# Fitting a minibinder to DinB

A tryptophan lies among histidines, leucines and phenylalanines on the bacterial damage-inducible protein DinB, where helices meet strands. This surface was the site for a 68-residue minibinder.

The target sequence: MAIKEALLAEYDHEMGTTRKLLERIPEDKLAWKPHDRSMSLGDLSTHLSHLPNWAGPILNDSSYDLSDTPPNPATGTSRAAILDRFDAAVKQARGWMDKGDAEYAARWSLLRGGQEMFSMPRVAAFRSFILNHMIHHRGQLSVYLRLTNVPVPAIYGPSADEG

The starting binder: GEFPDFENNQEFVDFVEEFFAEYGDEYSEEQQPIIFAFLYLKSEGYDSDEQVAKHPEFQEVLDKVYAR

Predicted starting complex, target first:
């Protein structure tokens, strides 16, 4: 099986799962935080909507320099706006995933100020910066939904099979 | 010591969250995602001795992991 086929199946599953949670965010509580030092629900949801944008530098370049990182995107003002950003980012990233095995096996570098911090195969960078970060923040979102009294769909096990 | 083995992504995420619960005050908000990615790279066996040798902050992170 080509790397892109396995990665795309994983991607579609994880993005679909994340979308199910984003569809449930309580729009009247976007400013709410579980703690003063935590991200707000709106900021967390906006962050999730932006994560697929890492696919640009990972799939289309050989490196990314953190000193070139733009400011954080403005917090989405509605559930519909956050979903629109997420859907656009997911679609754009998906369009770049049609790469050969050699491209996915090639090392990609994370830089800071021109200096390499580390490198890894592109497939690993994709899994780390997009998929694993998505899983991490999606887990946080599910806790936020419970704390705001929103029913949370099951993500694993038999309910994931019903999915 | 040895770097932990994780059965699934959630165990890895939990490990990193415990690490930052203990040591997070030593790392800026910009550093933490980089350390998250480095620990993932280490957990998957993609790291190299050259990368760690060039960046003492990663060896310091590993020393903290091994001291736990």
């Amino acid at each position: 099986m080509a790397i892109k086929e396995a990665l795309l199946a994983e991607y579609d599953h994880e993005m679909g799962t994340t979308r199910k949670l984003l569809e449930r965010i309580p729009e009247d509580k976007l400013a709410w935080k579980p703690h003063d030092r935590s991200m707000s629900l709106g900021d967390l949801s906006t962050h999730l909507s932006h994560l697929p944008n890492w696919a640009g530098p990972i799939l289309n370049d050989s490196s990314y320099d953190l000193s070139d990182t733009p400011p954080n995107p403005a917090t989405g003002t509605s559930r519909a706006a956050i979903l629109d950003r997420f859907d656009a980012a997911v679609k754009q990233a998906r369009g770049w995933m049609d790469k050969g095995d050699a491209e996915y096996a090639a090392r990609w570098s994370l830089l800071r100020g021109g200096q390499e911090m580390f490198s890894m195969p592109r497939v690993a960078a994709f899994r780390s910066f997009i998929l694993n970060h998505m899983i991490h923040h999606r887990g946080q979102l599910s806790v936020y939904l419970r704390l705001t009294n929103v029913p949370v769909p099951a993500i694993y096990g038999p309910s994931a099979d019903e999915g | 010591g040895e770097f932990p083995d994780f059965e699934n992504n959630q165990e890895f995420v939990d490990f990193v969250e415990e690490f930052f619960a203990e040591y997070g005050d030593e790392y800026s908000e910009e550093q933490q995602p980089i350390i998250f990615a480095f620990l993932y790279l280490k957990s998957e066996g993609y790291d190299s001795d050259e990368q760690v040798a060039k960046h003492p902050e990663f060896q310091e992170v590993l020393d903290k992991v091994y001291a736990r």

All structures were computed, as was each verdict on whether a change strengthened, weakened or preserved binding; nothing was measured. Each round modified the best binder so far, called the working design, and was compared with it.

## The binder's helices

Round 1 combined F36A in helix 2 with Q51D in helix 3. The starting binder had no reliable placement on DinB, so neither old residue had assignable partners. Incorporating the pair was predicted to reduce affinity. The placement stayed uncertain, leaving no structural explanation, and both changes were dropped.

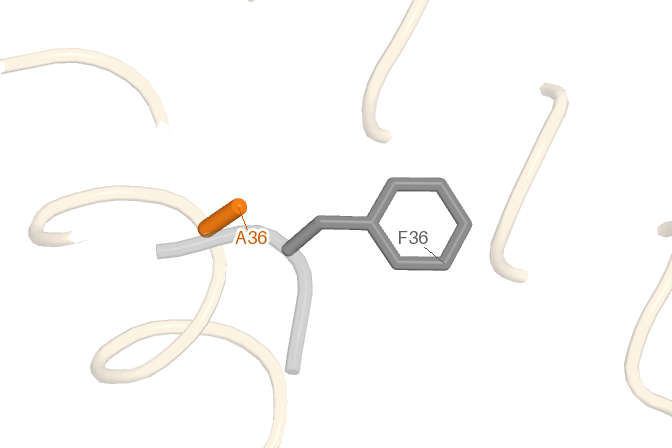
F36A, with the old binder laid onto the new pose and no DinB residue near enough to draw; close-ups show old side chains gray, new ones orange and target residues blue. Only one of the repeated predictions is pictured each time, with dashes for its possible hydrogen bonds; only those that persist from model to model count as bonds in the text.

Round 2 made N9L in helix 1, replacing an asparagine whose partners were equally unknown. For binding to DinB, the change was computed to be detrimental. Again no dependable pose emerged to explain why, and the starting sequence was kept.

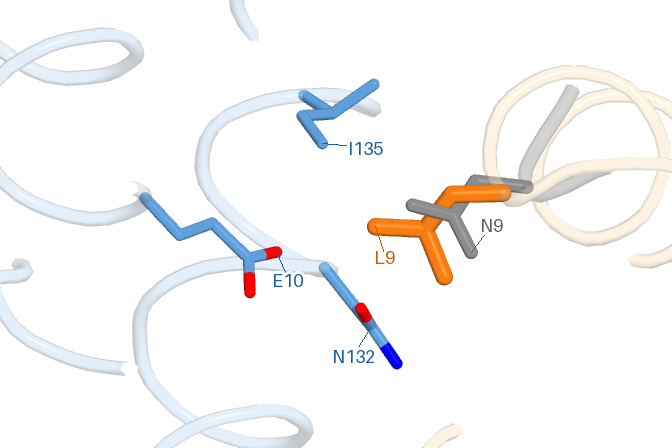
N9L with DinB Glu10, Asn132 and Ile135.

Round 3 made P33F in helix 2, where the proline had no defined contacts. Predicted affinity afterward was greatly improved. The binder now had a credible pose, with its new ring against DinB Trp54, Leu66, Phe129 and His133. A large nonpolar side chain probably anchored it in this aromatic pocket. The variant became the working design.

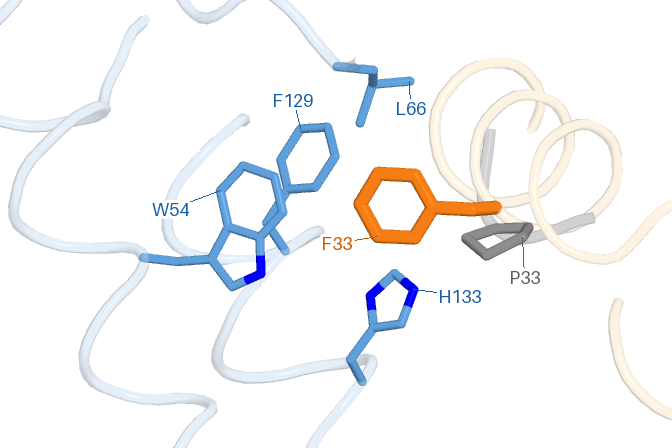
P33F with DinB Trp54, Leu66, Phe129 and His133.

## The polar rim and the strands

Round 4 paired E17W with E30K. The binder's Glu17, in helix 1, had rested against DinB His136 and hydrogen-bonded to it, while Glu30, in helix 2, had formed a salt bridge with DinB Arg112. Introducing both changes sharply lowered predicted affinity, and they were discarded. The pose became uncertain again. Lysine may have repelled the arginine, or tryptophan may have crowded the histidine.

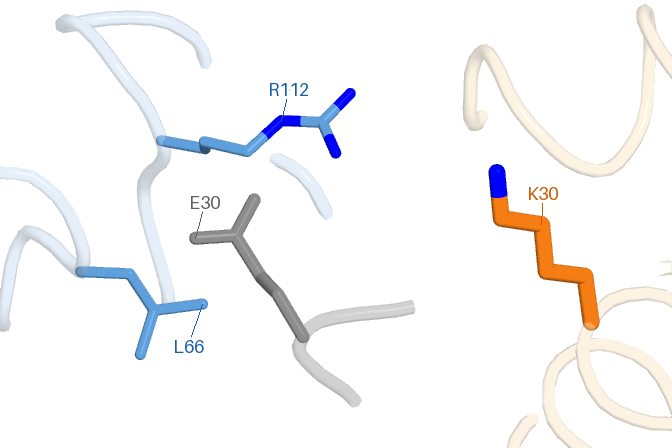
E30K, laid onto the earlier pose, with DinB Leu66 and Arg112.

Round 5 brought together F36H, F38L and K54N. On helix 2, Phe36 had touched DinB Asn132 and His133, and Phe38 had touched DinB Phe118; Lys54 on helix 3 had no lasting partner. Bearing these substitutions, the binder was expected to bind far less strongly, and they were rejected. Both new helix 2 residues kept the old partners, while the binder's Asn9 moved its hydrogen bond from DinB Glu10 to Asn132 and left Ile135. Smaller side chains may have fitted less snugly, but no single change could be blamed.

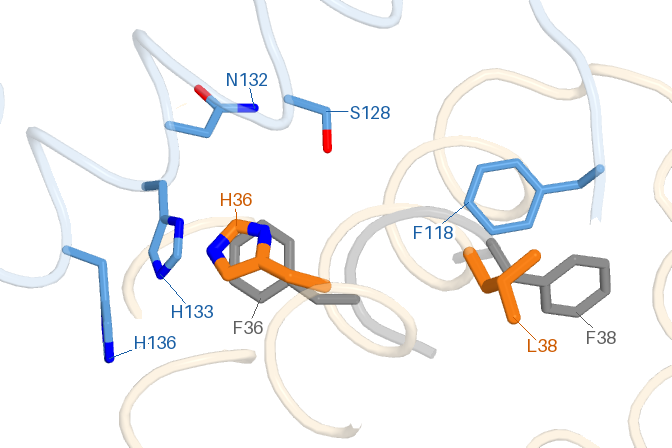
F36H and F38L with DinB Phe118, Ser128, Asn132, His133 and His136.

Round 6 changed only that unpartnered lysine, with K54I. Incorporating it reduced modelled affinity, so lysine stayed. Isoleucine found no steady partner either. Elsewhere the binder's Ile34 reached DinB Phe118 and its Phe33 left DinB Leu66, shifts that did not clearly explain the loss.

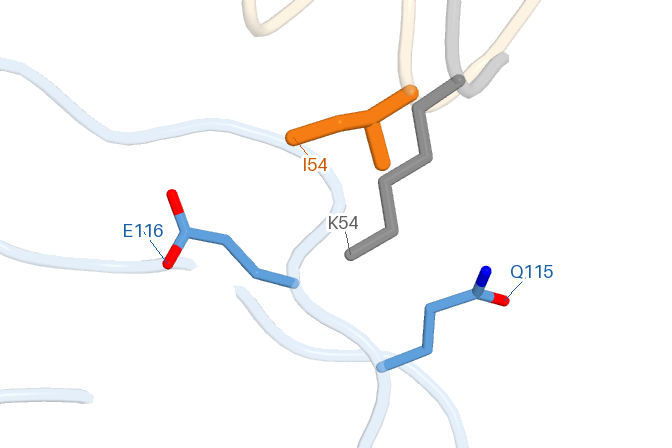
K54I with DinB Gln115 and Glu116.

Round 7 combined F38L and Q51F, replacing residues that both lay against DinB Phe118. For predicted binding, the pair was detrimental and was set aside. Both replacements still met that ring, and Phe51 also reached DinB Met117, but the binder's Tyr46 and His55 lost their hydrogen bonds to DinB Arg107 and Glu116, respectively. The added nonpolar contact perhaps failed to repay those losses.

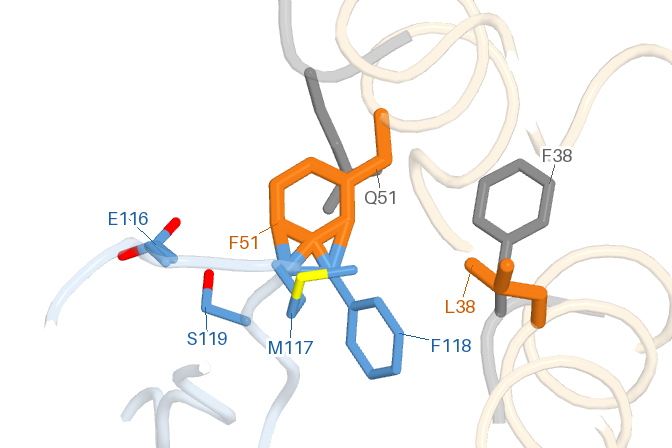
Q51F and F38L with DinB Glu116, Met117, Phe118 and Ser119.

## Around the aromatic pocket

Round 8 joined A37P to H55N. Ala37 in helix 2 had contacted DinB Phe118 and Phe129; His55, in a binder loop, had touched DinB Met117 and hydrogen-bonded to the backbone of DinB Glu116. Computed affinity after these changes was improved, and both were carried forward. Pro37 kept alanine's partners and added DinB His133, while Asn55 bonded to the backbone of DinB Met117. The binder's Ile34 also gained DinB Leu110 and Met117. Proline's compact ring may have filled spare room, though its share of the gain was not isolated.

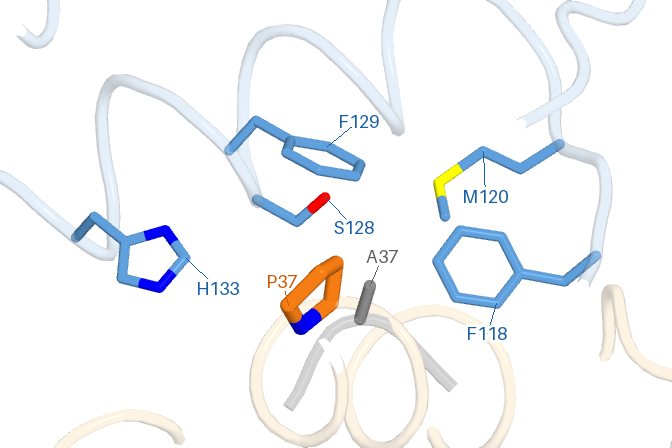
A37P with DinB Phe118, Met120, Ser128, Phe129 and His133.

Round 9 made V13I and E44Q. Val13 in helix 1 had leaned on DinB Asn132, Ile135 and His136, whereas Glu44 in helix 2 had no regular contact. Introducing the pair raised predicted affinity, and it entered the working design. Ile13 retained DinB Asn132 and Ile135, and Gln44 remained unengaged. The binder's Asn9 switched its hydrogen bond to DinB Asn132, and its Phe33 gained DinB His47 and Leu51, suggesting a better seat in the pocket.

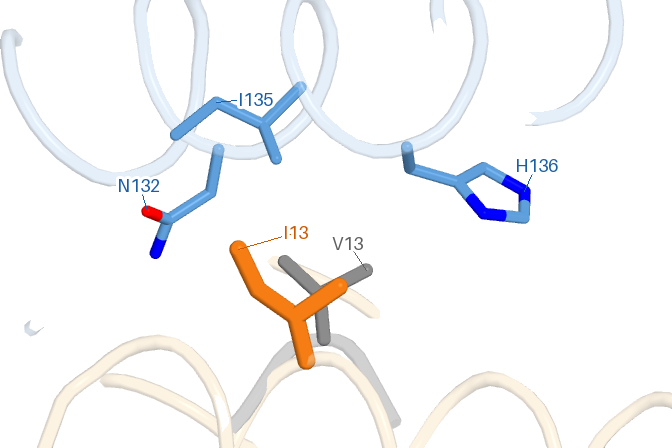
V13I with DinB Asn132, Ile135 and His136.

Round 10 tested D25Y with F33L. Asp25 in helix 1 had formed a salt bridge with DinB Arg37. The binder's Phe33 had nestled among DinB His47, Leu51, Trp54, Phe129 and His133, its backbone hydrogen-bonded to the last. With these substitutions, the binder was predicted to bind much less strongly, and neither was kept. No reliable pose remained. Leucine plausibly could not fill the ring's place, although the lost charge may have contributed.

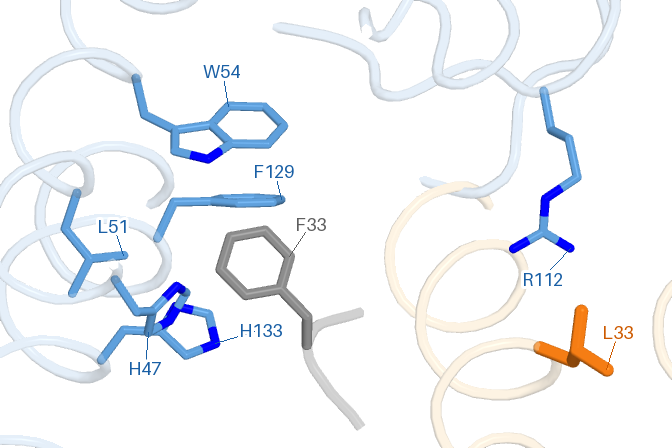
F33L, laid onto the earlier pose, with DinB His47, Leu51, Trp54, Arg112, Phe129 and His133.

## The surface around DinB Phe118

Round 11 made D47I in a binder loop, where aspartate had no persistent contact with DinB. Incorporating it was predicted to reduce affinity severely, and the working design stood. Ile47 reached DinB Phe118, but the binder's Ile34 lost DinB Leu110 and Phe118, and its Tyr40 lost DinB Ala124. In this setting the new contact apparently displaced existing ones.

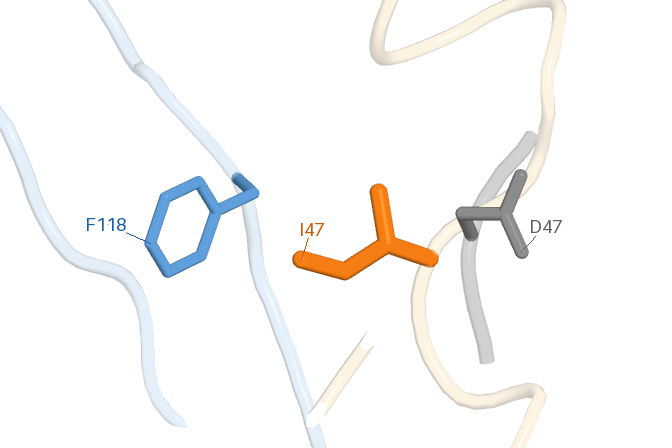
D47I with DinB Phe118.

Round 12 combined I34M and F38I in helix 2. Ile34 had touched DinB Leu66, Leu110 and Phe118, the last shared with the binder's Phe38. For modelled binding, the pair was strongly detrimental and was dropped. Ile38 still met DinB Phe118, but Met34 kept only DinB Leu66, and the binder's hydrogen bonds to DinB His136 and Arg107 disappeared. Since both replacements were nonpolar, shape seemed to matter beyond hydrophobicity.

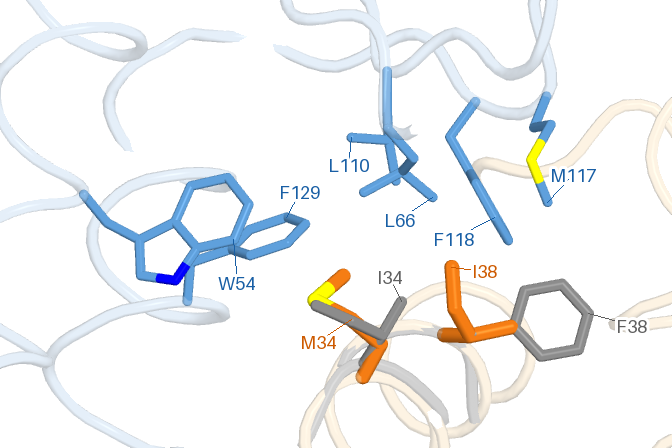
I34M and F38I, with the old binder laid onto the new pose, beside DinB Trp54, Leu66, Leu110, Met117, Phe118 and Phe129.

## DinB's helical face

Round 13 made Q10D, F33Y and Y40W. Gln10 in helix 1 had grazed DinB Ile135; in helix 2, Phe33 had filled the pocket and Tyr40 had met DinB Ala124 and Ser128. Predicted affinity afterward was greatly reduced, and all were rejected. Asp10 had no steady partner, Trp40 added DinB Arg127 and Asn132, and Tyr33 retained only DinB His47 and His133. The binder's Glu17 also left DinB His136. The pocket may have resisted a buried hydroxyl, or the bulky tryptophan may have tilted the helix.

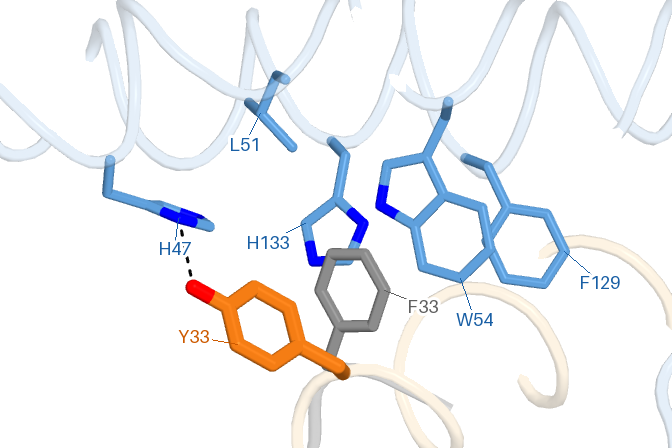
F33Y with DinB His47, Leu51, Trp54, Phe129 and His133.

Round 14 made F36P, removing a ring that had lain against DinB Asn132, His133 and His136. Introducing proline kept predicted affinity about the same, and it was not adopted. Pro36 only brushed DinB His133, and the binder's Phe33 lost DinB His47 and Leu51. However, its Glu30 gained a salt bridge to DinB Arg112 and its Pro37 reached DinB Ser128, which may have compensated.

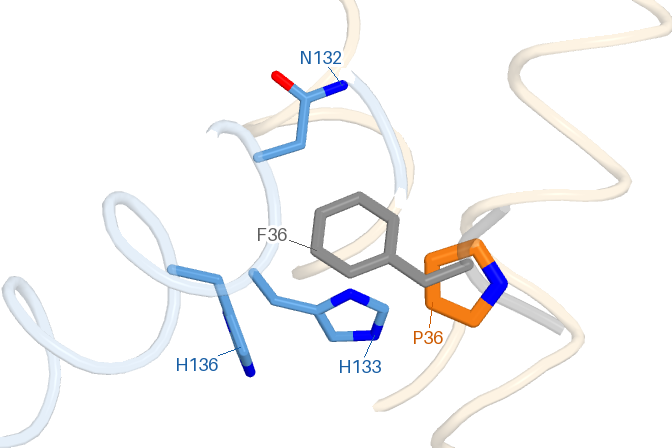
F36P with DinB Asn132, His133 and His136.

## The binder's loops and DinB's strands

Round 15 paired the loop changes Y46K and N55S. Tyr46 had covered DinB Met120, Pro121 and Ala124, its backbone bonded to DinB Arg107; Asn55 had bonded to the backbone of DinB Met117. Bearing both substitutions, the binder was expected to bind far less strongly, so neither was retained. Its placement became uncertain. Lysine probably suited a nonpolar patch beside an arginine poorly, though serine's effect could not be separated.

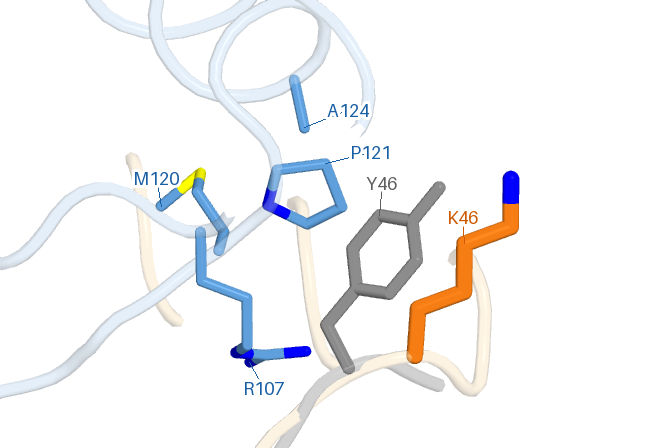
Y46K, laid onto the earlier pose, with DinB Arg107, Met120, Pro121 and Ala124.

Round 16 made F58L in helix 4, where phenylalanine had rested on DinB Met117 and Phe118. Incorporating leucine reduced computed affinity sharply, and phenylalanine stayed. Leu58 kept only DinB Phe118. Farther away, the binder's Phe33 lost DinB His47, Leu51 and the hydrogen bond to His133, suggesting that the ring at position 58 helped seat the whole binder.

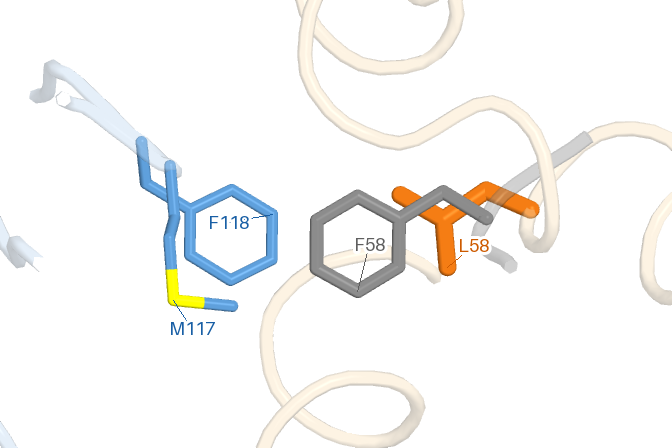
F58L with DinB Met117 and Phe118.

Round 17 combined Q10E, L41A and D47I. The binder's Gln10 had skimmed DinB Ile135, its Leu41 in helix 2 had contacted DinB Phe118 and Met120, and its Asp47 had no stable partner. For predicted binding, the combination was beneficial, and it became the working design. Glu10 made no lasting contact, Ala41 kept DinB Met120, and Ile47 met DinB Phe118, this time without dislodging the binder's Ile34 or Tyr40. Because D47I alone had fared badly in the same background, its companions mattered. Alanine most likely made room for isoleucine, although Q10E could also have helped.

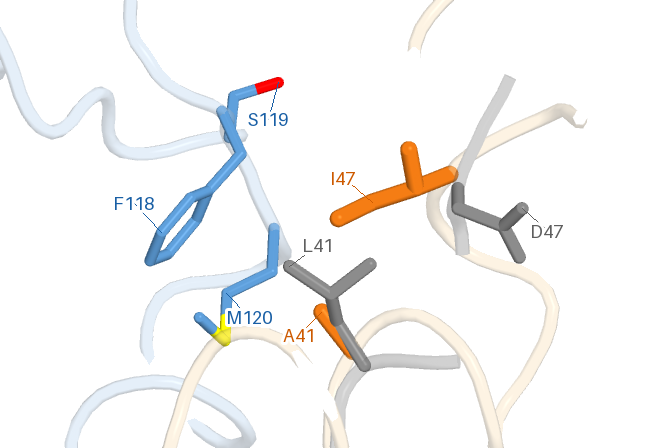
L41A and D47I with DinB Phe118, Ser119 and Met120.

Round 18 made P37Q and Y46F. Pro37 had touched DinB Phe118, Phe129 and His133, while Tyr46 had held its patch around DinB Pro121. Expected affinity after the pair was reduced, and both were discarded. Phe46 preserved tyrosine's contacts. Gln37 left DinB His133 but hydrogen-bonded to DinB Ser128 and the Phe129 backbone, while the binder's Phe33 lost DinB His47, Leu51 and the bond to His133. The new hydrogen bonds perhaps came at the cost of pocket fit.

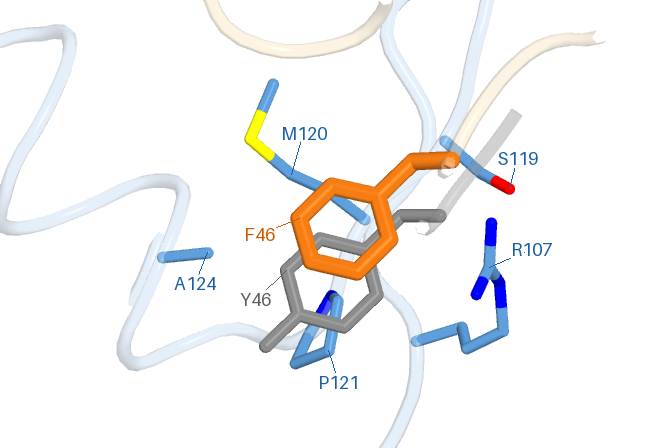
Y46F with DinB Arg107, Ser119, Met120, Pro121 and Ala124.

## The whole interface

The best design came from round 17 and carried Q10E, V13I, P33F, A37P, L41A, E44Q, D47I and H55N. It had a confidently modelled interface and was predicted to bind far better than the start.

Its sequence: GEFPDFENNEEFIDFVEEFFAEYGDEYSEEQQFIIFPFLYAKSQGYISDEQVAKNPEFQEVLDKVYAR

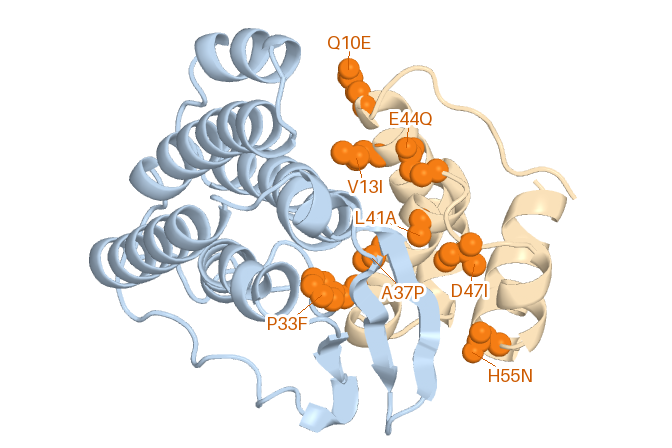
The final complex, with DinB pale blue, the binder pale orange and side chains that differ from the start as orange spheres.

The predictions most clearly favored phenylalanine at binder position 33, filling the pocket around DinB Trp54. They also favored a closely fitted nonpolar surface around DinB Phe118, supplied by the binder's Ile34, compact Pro37, and aromatic Phe38 and Phe58. Isoleucine at 47 was favored only alongside a small alanine at 41 and glutamate at 10. An aromatic ring at 46 covered DinB Met120 and Pro121, and isoleucine at 13 met DinB Ile135. At the rim, the binder's Asn9 and Glu17 hydrogen-bonded to DinB Asn132 and His136, respectively, and its Glu57 paired with DinB Arg112. Position 36 tolerated proline.

The predictions disfavored leucine at binder position 58 and isoleucine at 54. They also disfavored combinations that replaced Phe33, reshaped Ile34 or Phe38, put lysine at 46, or removed the acids at 17 and 30. Above all, they argued against adding a contact at the expense of the fit around DinB Trp54 and Phe118.